# Designing an antibody Fv against a bacterial DUF4911 domain-containing protein

Target sequence: MLIAVITNRWRRSVIQCRTVSRYVRLDRKDISYVRYVFEGYDGVANVTTVDGLRAVVKVTAVPDFVDVVDGIIEALSREIRCELLS

Starting Fv, numbered sequentially along each chain: VH: QVQLQQSGAELVKPGASVKLSCKASGYTITKYHTNWVRQRPEQGLEWIGWILPAFDKTQYNEKFKGKATLTTDTSSSTAYMQLSRLTSEDSAVYFCARTRPPPALEYWGQGTLVTVSA VL: DIVMTQSPATLSVTPGDRVSLSCRASQSVSKLLHWYQQKSHESPRLLIKYASTLESGIPSRFSGSGSGSDFTLSINSVEPEDVGVYYCQNSLDLPFTFGAGTKLELK

All structures and binding outcomes here are computed, and none has been checked by experiment.

## Heavy K31R/Y32W/P102G, light L92V

Q: Heavy Lys31 hydrogen-bonds through its backbone to target Tyr36, which heavy Tyr32 grazes. Heavy Pro102 packs against target Tyr41 and Ile72, and light Leu92 against target Glu74, Ala75 and Arg78. What happens when the first two grow and the others shrink?

A: Predicted binding is weaker, so the starting Fv remains the working design. The larger residues add no contacts, Gly102 only brushes target Tyr41, and Val92 loses its hold. Lost packing probably explains the decline.

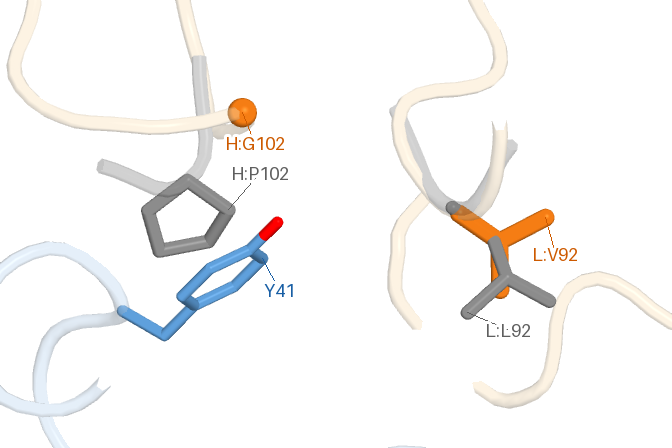
Light L92V and heavy P102G near target Tyr41, with the old binder laid onto the new pose, old side chains gray, new ones orange and target residues blue. In every panel, a dashed line is a polar contact in that particular model; the text follows the consensus of the predictions, so the two can differ.

## Heavy L52K, light S30K

Q: Heavy Leu52 rests on target Tyr33 and Tyr36, while light Ser30 skims target Asp67, Gly71 and Glu74. How do two lysines fare?

A: Predicted binding is about level, and neither is kept. Lys52 trades its packing for a salt bridge to target Glu79, and Lys30 lies against target Gly71 and Glu74. Gains and losses may cancel.

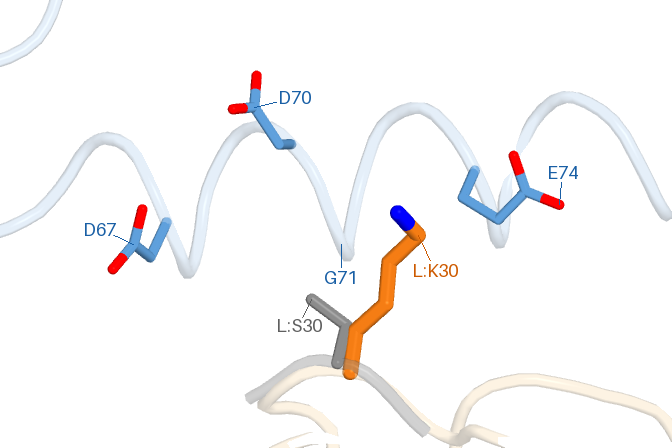
Light S30K beside target Asp67, Asp70, Gly71 and Glu74.

## Heavy Y32V/P101I

Q: Heavy Tyr32 grazes target Tyr36. Heavy Pro101, in CDR-H3, packs on target Tyr36 and Val37, and its backbone hydrogen-bonds to target Tyr41. Do branched hydrophobic residues suit these sites?

A: The candidate underperforms in silico and is dropped. Val32 still only grazes, while Ile101 keeps just target Val37. Light Tyr50 also loses its hydrogen bond to target Tyr41, suggesting a poorer fit around that ring.

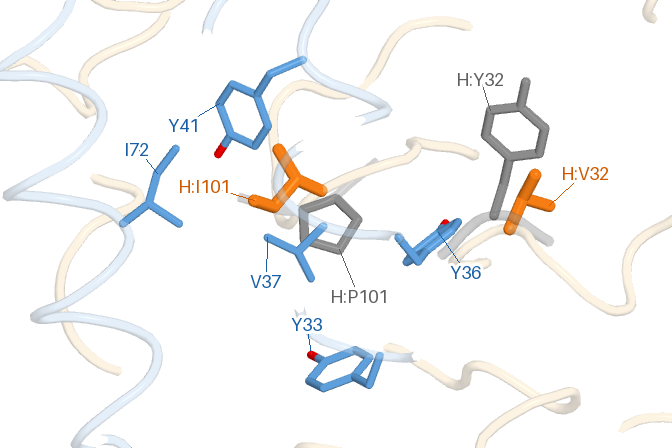
Heavy P101I/Y32V near target Tyr36, Val37 and Tyr41.

## Heavy P102I, light L32Y

Q: Heavy Pro102 touches target Tyr41 and Ile72, and light Leu32 covers target Gly71 and Ile72. What does more bulk do here?

A: Predicted binding is much weaker, so the working design stands. Ile102 retains target Tyr41, and light Tyr32 moves to target Val68. Both leave target Ile72, which may expose a useful hydrophobic surface.

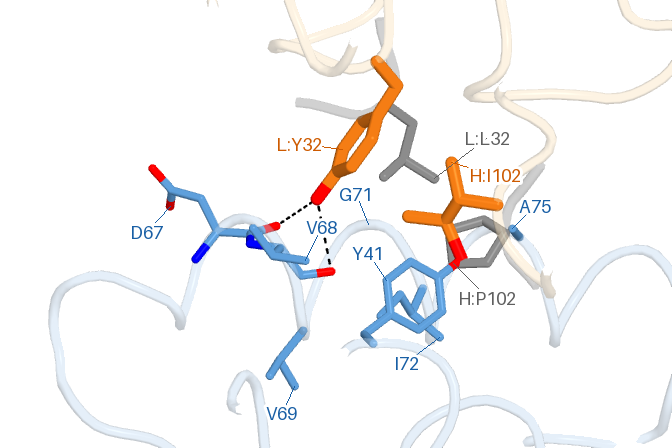
Light L32Y and heavy P102I around target Tyr41, Val68 and Ile72.

## Heavy P101T, light D93E

Q: Heavy Pro101 contacts target Tyr36, Val37 and Tyr41, and light Asp93 forms a salt bridge with target Arg78. What follows from a polar threonine and a longer acid?

A: This pair underperforms in silico and is set aside. The pose shifts, Thr101 meets target Gly40, and Glu93 makes no lasting contact. Keeping the charge does not preserve the bridge, though either substitution could have moved the binder.

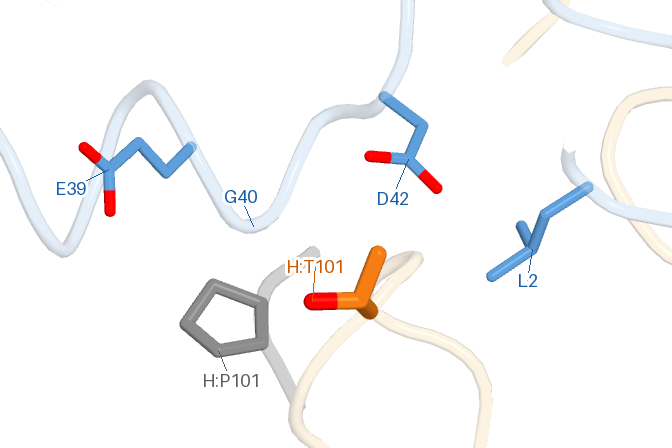
Heavy P101T near target Glu39, Gly40 and Asp42, with the old binder laid onto the new pose.

## Heavy Y32L, light K31Y/L32D/L92T

Q: Heavy Tyr32 skims target Tyr36. Light Lys31, Leu32 and Leu92 line a target helix, touching Asp67/Val68, Gly71/Ile72 and Glu74/Ala75/Arg78 respectively. How does replacing all four turn out?

A: Predicted binding is far weaker, and the candidate is discarded. No reliable pose emerges. Plausibly, polar residues cannot replace the leucines' packing, especially an aspartate facing an acidic helix.

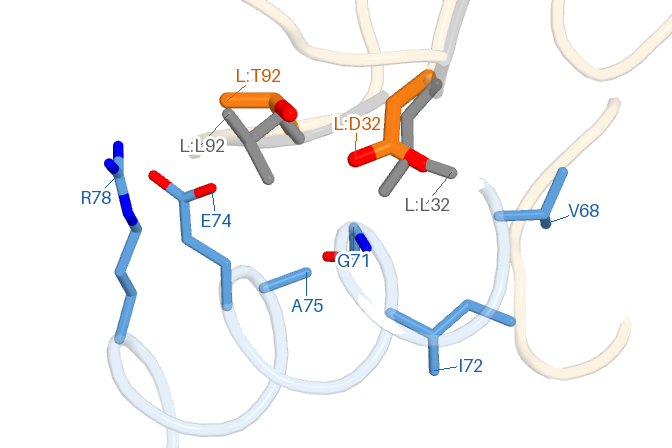
Light L92T/L32D near target Gly71, Ile72 and Ala75, with the variant laid onto the earlier pose.

## Heavy P101G, light S30R

Q: Heavy Pro101 sits against target Tyr36, Val37 and Tyr41, while light Ser30 hardly reaches target Asp67, Gly71 and Glu74. What comes of glycine at the first and arginine at the second?

A: The candidate outperforms in silico and becomes the working design. Arg30 lies along target Asp70, Gly71 and Glu74, forming a salt bridge with Glu74. Gly101 touches little, but heavy Lys57 now pairs with target Asp30, and heavy Trp50 reaches target Glu79. A long cation likely suits the acidic helix, although glycine's flexibility may also contribute.

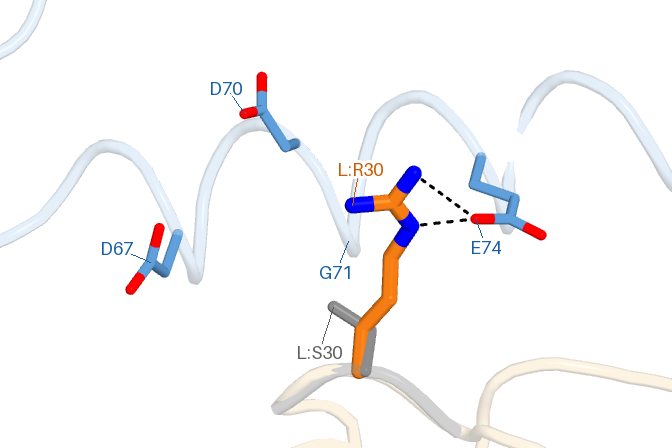
Light S30R beside target Asp67, Asp70, Gly71 and Glu74.

## Light R30G/D93L

Q: Light Arg30 pairs with target Glu74, and light Asp93 with target Arg78. What if both charges go?

A: Predicted binding becomes much weaker, so both charges stay. Gly30 loses contact, and Leu93 packs on target Glu74 and Arg78. That packing apparently cannot replace two salt bridges.

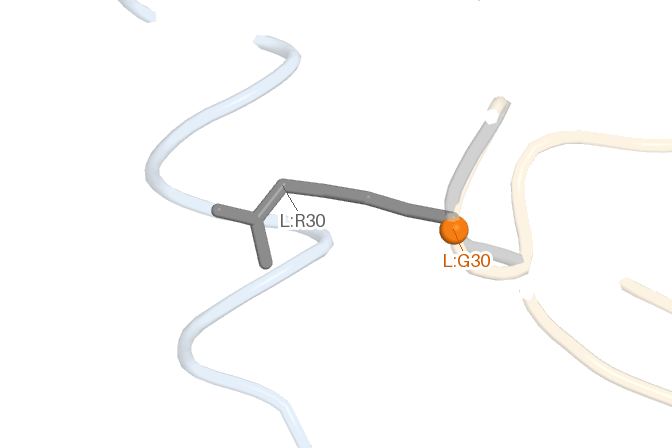
Light R30G, with the old binder laid onto the new pose and no target residue close enough to draw.

## Heavy L52M, light L32A/L92N/D93Y

Q: Heavy Leu52 touches target Tyr33 and Tyr36. Light Leu32 covers target Gly71 and Ile72, light Leu92 covers target Glu74, Ala75 and Arg78, and light Asp93 bridges to that arginine. How do these replacements compare?

A: They underperform badly in silico and are rejected. Met52 keeps only target Tyr36, Ala32 loses contact, Asn92 barely reaches the helix, and Tyr93 packs without a salt bridge. The losses probably accumulate.

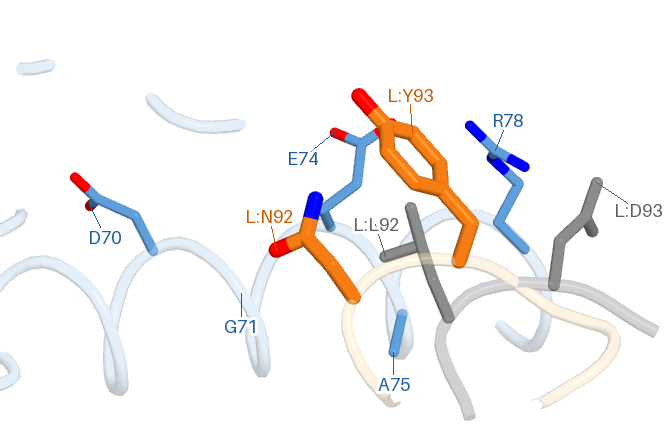
Light L92N/D93Y facing target Glu74, Ala75 and Arg78.

## Heavy H33A/K57I

Q: Heavy His33 now packs on target Tyr36, while heavy Lys57 lies on target Tyr33 and pairs with target Asp30. What do two nonpolar residues do?

A: Predicted binding is far weaker, and neither carries forward. Without a trustworthy pose, the cause is uncertain. Alanine may be too small to cover target Tyr36, and isoleucine may suit the acidic surroundings poorly.

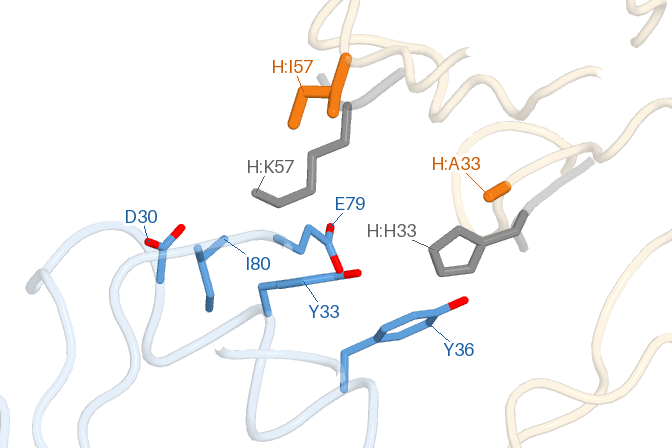
Heavy K57I/H33A near target Asp30, Tyr33 and Tyr36, with the variant laid onto the earlier pose.

## Heavy G101H/P102Y, light R30K/D93L

Q: Heavy Gly101 and Pro102 now only brush the area around target Val37 and Tyr41. Light Arg30 and Asp93 bridge to target Glu74 and Arg78. What is the effect of two rings, a lysine and a leucine?

A: The combination underperforms in silico, leaving the working design unchanged. His101 hydrogen-bonds to the backbone of target Gly40, Tyr102 bonds to target Tyr41 and Glu79, and Lys30 keeps its bridge. However, Leu93 cannot form one, and heavy Arg100 loses its packing on target Tyr36 and Gly40. Those losses may outweigh the new bonds.

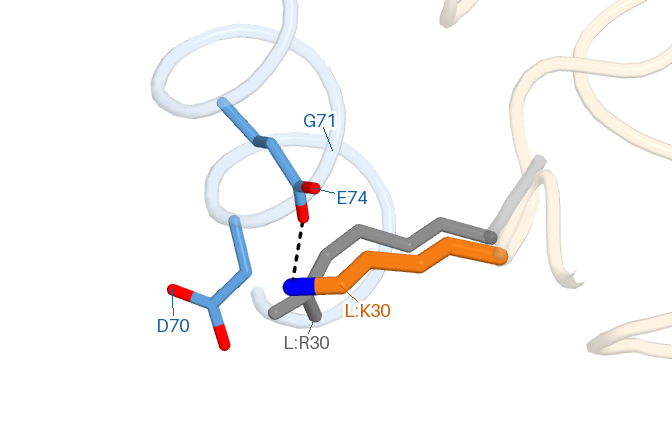
Light R30K beside target Asp70, Gly71 and Glu74.

## Light L92W/D93W

Q: Light Leu92 packs on target Glu74, Ala75 and Arg78, and light Asp93 pairs with that arginine. How do two tryptophans fit in CDR-L3?

A: Much weaker predicted binding rules them out. Both touch the helix, but the bridge to target Arg78 disappears and light Arg30 loses packing on target Gly71 and Glu74. The rings may crowd their neighbor.

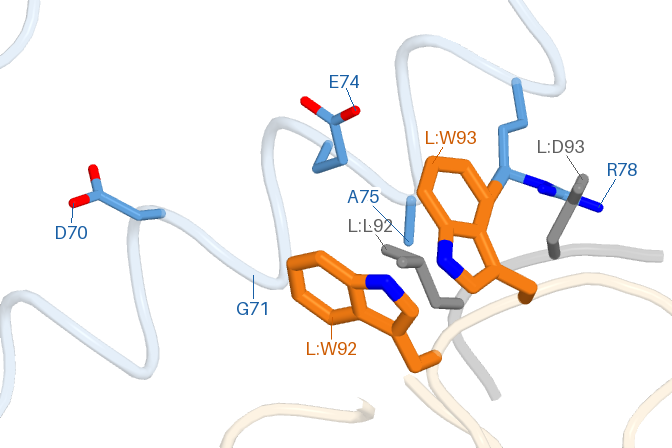
Light L92W/D93W against target Gly71, Glu74 and Arg78.

## Heavy R100M/P102L, light L32Y/Y50M

Q: Heavy Arg100 hydrogen-bonds to the backbone of target Tyr36, and light Tyr50 to target Tyr41. Heavy Pro102 grazes that tyrosine, and light Leu32 covers target Gly71 and Ile72. What happens when all four change?

A: The candidate underperforms severely in silico and is abandoned, with no dependable pose. Methionine side chains cannot donate either hydrogen bond, which may matter, but no single cause can be separated.

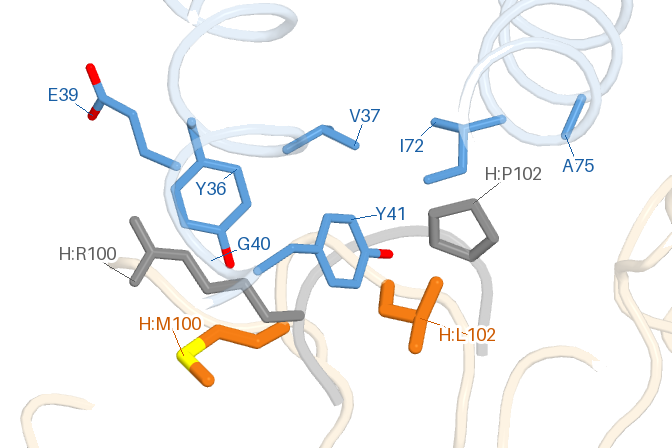
Heavy R100M/P102L near target Tyr36, Gly40 and Tyr41, with the variant laid onto the earlier pose.

## Heavy K57H, light Y50F

Q: Heavy Lys57 pairs with target Asp30 and touches target Tyr33. Light Tyr50 hydrogen-bonds to target Tyr41 and packs on it and target Val68. How much do the charge and hydroxyl matter?

A: Predicted binding hardly changes, and the working design is retained. His57 stays on target Tyr33, while Phe50 keeps its packing and adds target Ile72. Both polar links seem dispensable here, though a salt bridge from heavy Arg100 to target Glu39 may compensate.

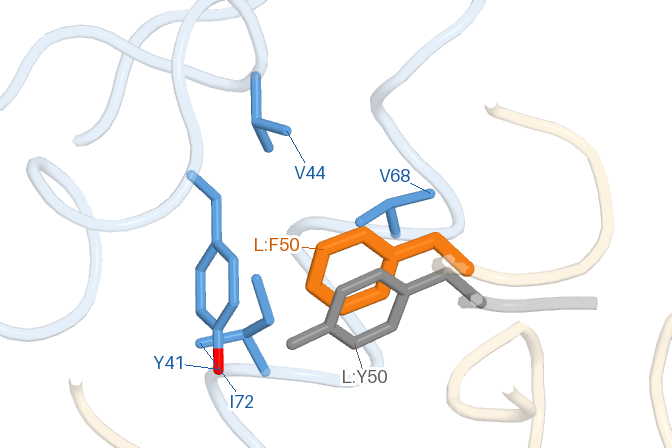
Light Y50F among target Tyr41, Val44, Val68 and Ile72.

## Heavy F55I, light R30Y/L32I/L92I

Q: Heavy Phe55 covers target Ser32, Tyr33 and Tyr36. Light Arg30, Leu32 and Leu92 follow the target helix from Asp70 to Arg78. How do three isoleucines and a tyrosine fare?

A: Predicted binding is far weaker, so none is adopted. Ile55 loses target Ser32, and Tyr30 has no salt bridge. Ile32 moves to target Tyr41 and Val68, and Ile92 to target Gly71 and Ile72. The light chain appears to slip along the helix.

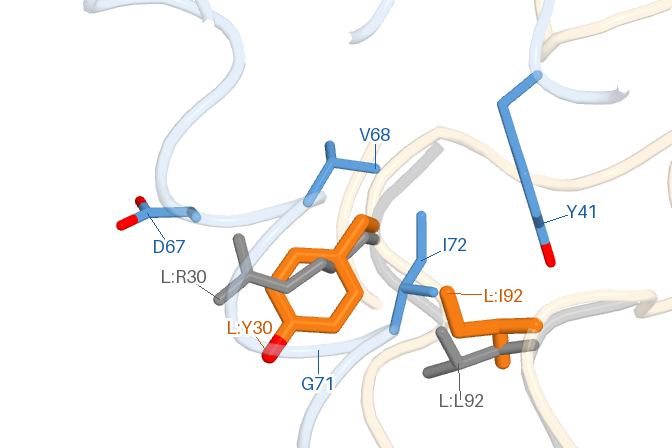
Light R30Y/L92I near target Asp67, Gly71 and Ile72, with the old binder laid onto the new pose.

## Heavy H33L/G101M/P103G, light E55Q

Q: Heavy His33 packs on target Tyr36, and heavy Gly101 skims target Tyr36, Val37 and Tyr41. Heavy Pro103 and light Glu55 make no stable contact. What does this set do?

A: It outperforms in silico, and all four substitutions enter the working design. Leu33 stays on target Tyr36, while Met101 reaches target Val37, Gly40, Tyr41 and Ile72. Heavy Arg100 adds a backbone hydrogen bond to target Tyr36. Flexible methionine may fill this patch better than isoleucine, threonine or histidine, but Gly103 and Gln55, still out of contact, could help indirectly.

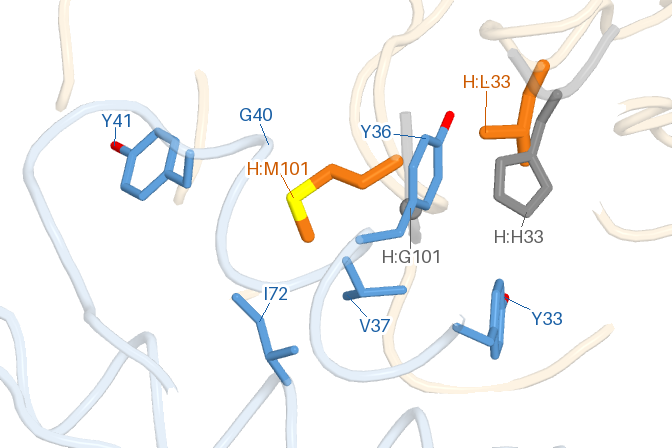
Heavy G101M/H33L against target Tyr36, Val37, Gly40, Tyr41 and Ile72.

## Heavy K57R, light K49R

Q: Heavy Lys57 now only packs on target Tyr33, and light Lys49, in the framework, touches target Tyr41. Does arginine make a difference?

A: The two designs perform similarly in silico, so the lysines stay. Arg57 bridges to target Asp30 and Glu79, while Arg49 loses contact. Exposed salt bridges may add little, or the changes may offset each other.

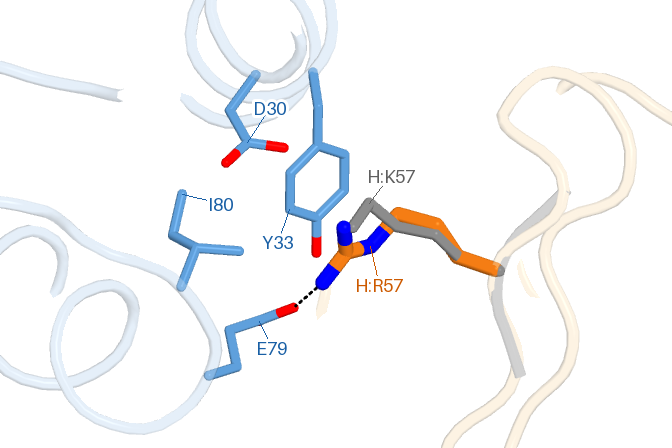
Heavy K57R near target Asp30, Tyr33 and Glu79.

## Light L32F/F96Y

Q: Light Leu32 covers target Gly71 and Ile72, while light Phe96 has no persistent target contact. What results from phenylalanine at the first and tyrosine at the second?

A: Predicted binding is stronger, and both join the working design. Phe32 extends the packing to target Ala75. Light Leu94 reaches target Glu79, and light Tyr50 regains its hydrogen bond to target Tyr41, though heavy Met101 leaves target Ile72. A nonpolar ring may suit the flat surface at target Gly71; the candidates with tyrosine at light 32 carried a hydroxyl and other substitutions. Tyr96 makes no contact, but an indirect contribution remains possible.

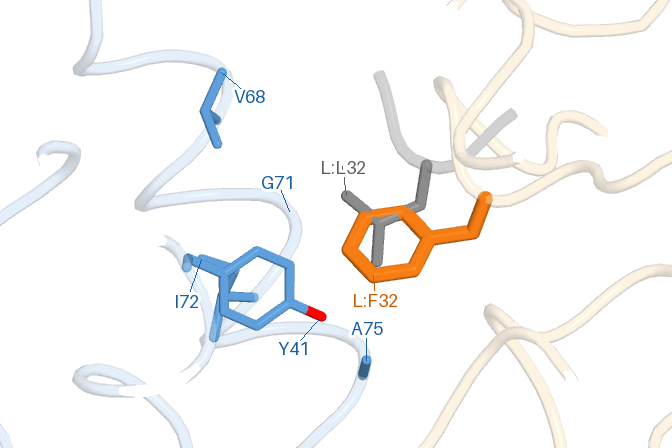
Light L32F over target Gly71, Ile72 and Ala75.

## What this target wants from a binder

The best design carries heavy H33L/P101M/P103G and light S30R/L32F/E55Q/F96Y. Its modelled interface is confident, and its predicted binding is far stronger than the starting Fv's.

Final sequence: VH: QVQLQQSGAELVKPGASVKLSCKASGYTITKYLTNWVRQRPEQGLEWIGWILPAFDKTQYNEKFKGKATLTTDTSSSTAYMQLSRLTSEDSAVYFCARTRMPGALEYWGQGTLVTVSA VL: DIVMTQSPATLSVTPGDRVSLSCRASQSVRKFLHWYQQKSHESPRLLIKYASTLQSGIPSRFSGSGSGSDFTLSINSVEPEDVGVYYCQNSLDLPYTFGAGTKLELK

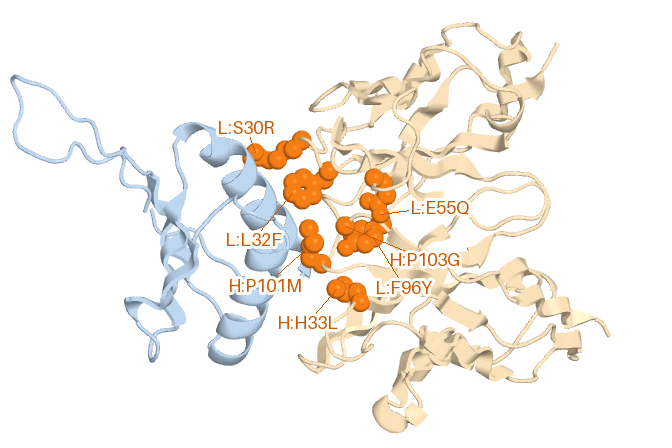
The final complex, with the target pale blue, the binder pale orange and side chains that differ from the start as orange spheres.

The predictions favor hydrophobic cover for the target's tyrosines: heavy Leu33, Leu52 and Phe55 around target Tyr33 and Tyr36, and heavy Met101 with an aromatic residue at light 50 against target Tyr41. Heavy Arg100 adds hydrogen bonds to target Tyr36, while heavy 57 tolerates lysine, arginine or histidine.

Along the helix from target Asp70 to Arg78, they favor nonpolar packing by light Phe32 and Leu92, flanked by complementary charges: light Arg30 for target Glu74 and light Asp93 for target Arg78.

They disfavor small or polar residues at light 32, loss of the positive charge at light 30, and every tested replacement of light Leu92, light Asp93 or heavy Pro102. Because substitutions always came in groups, these preferences are inferences from combinations.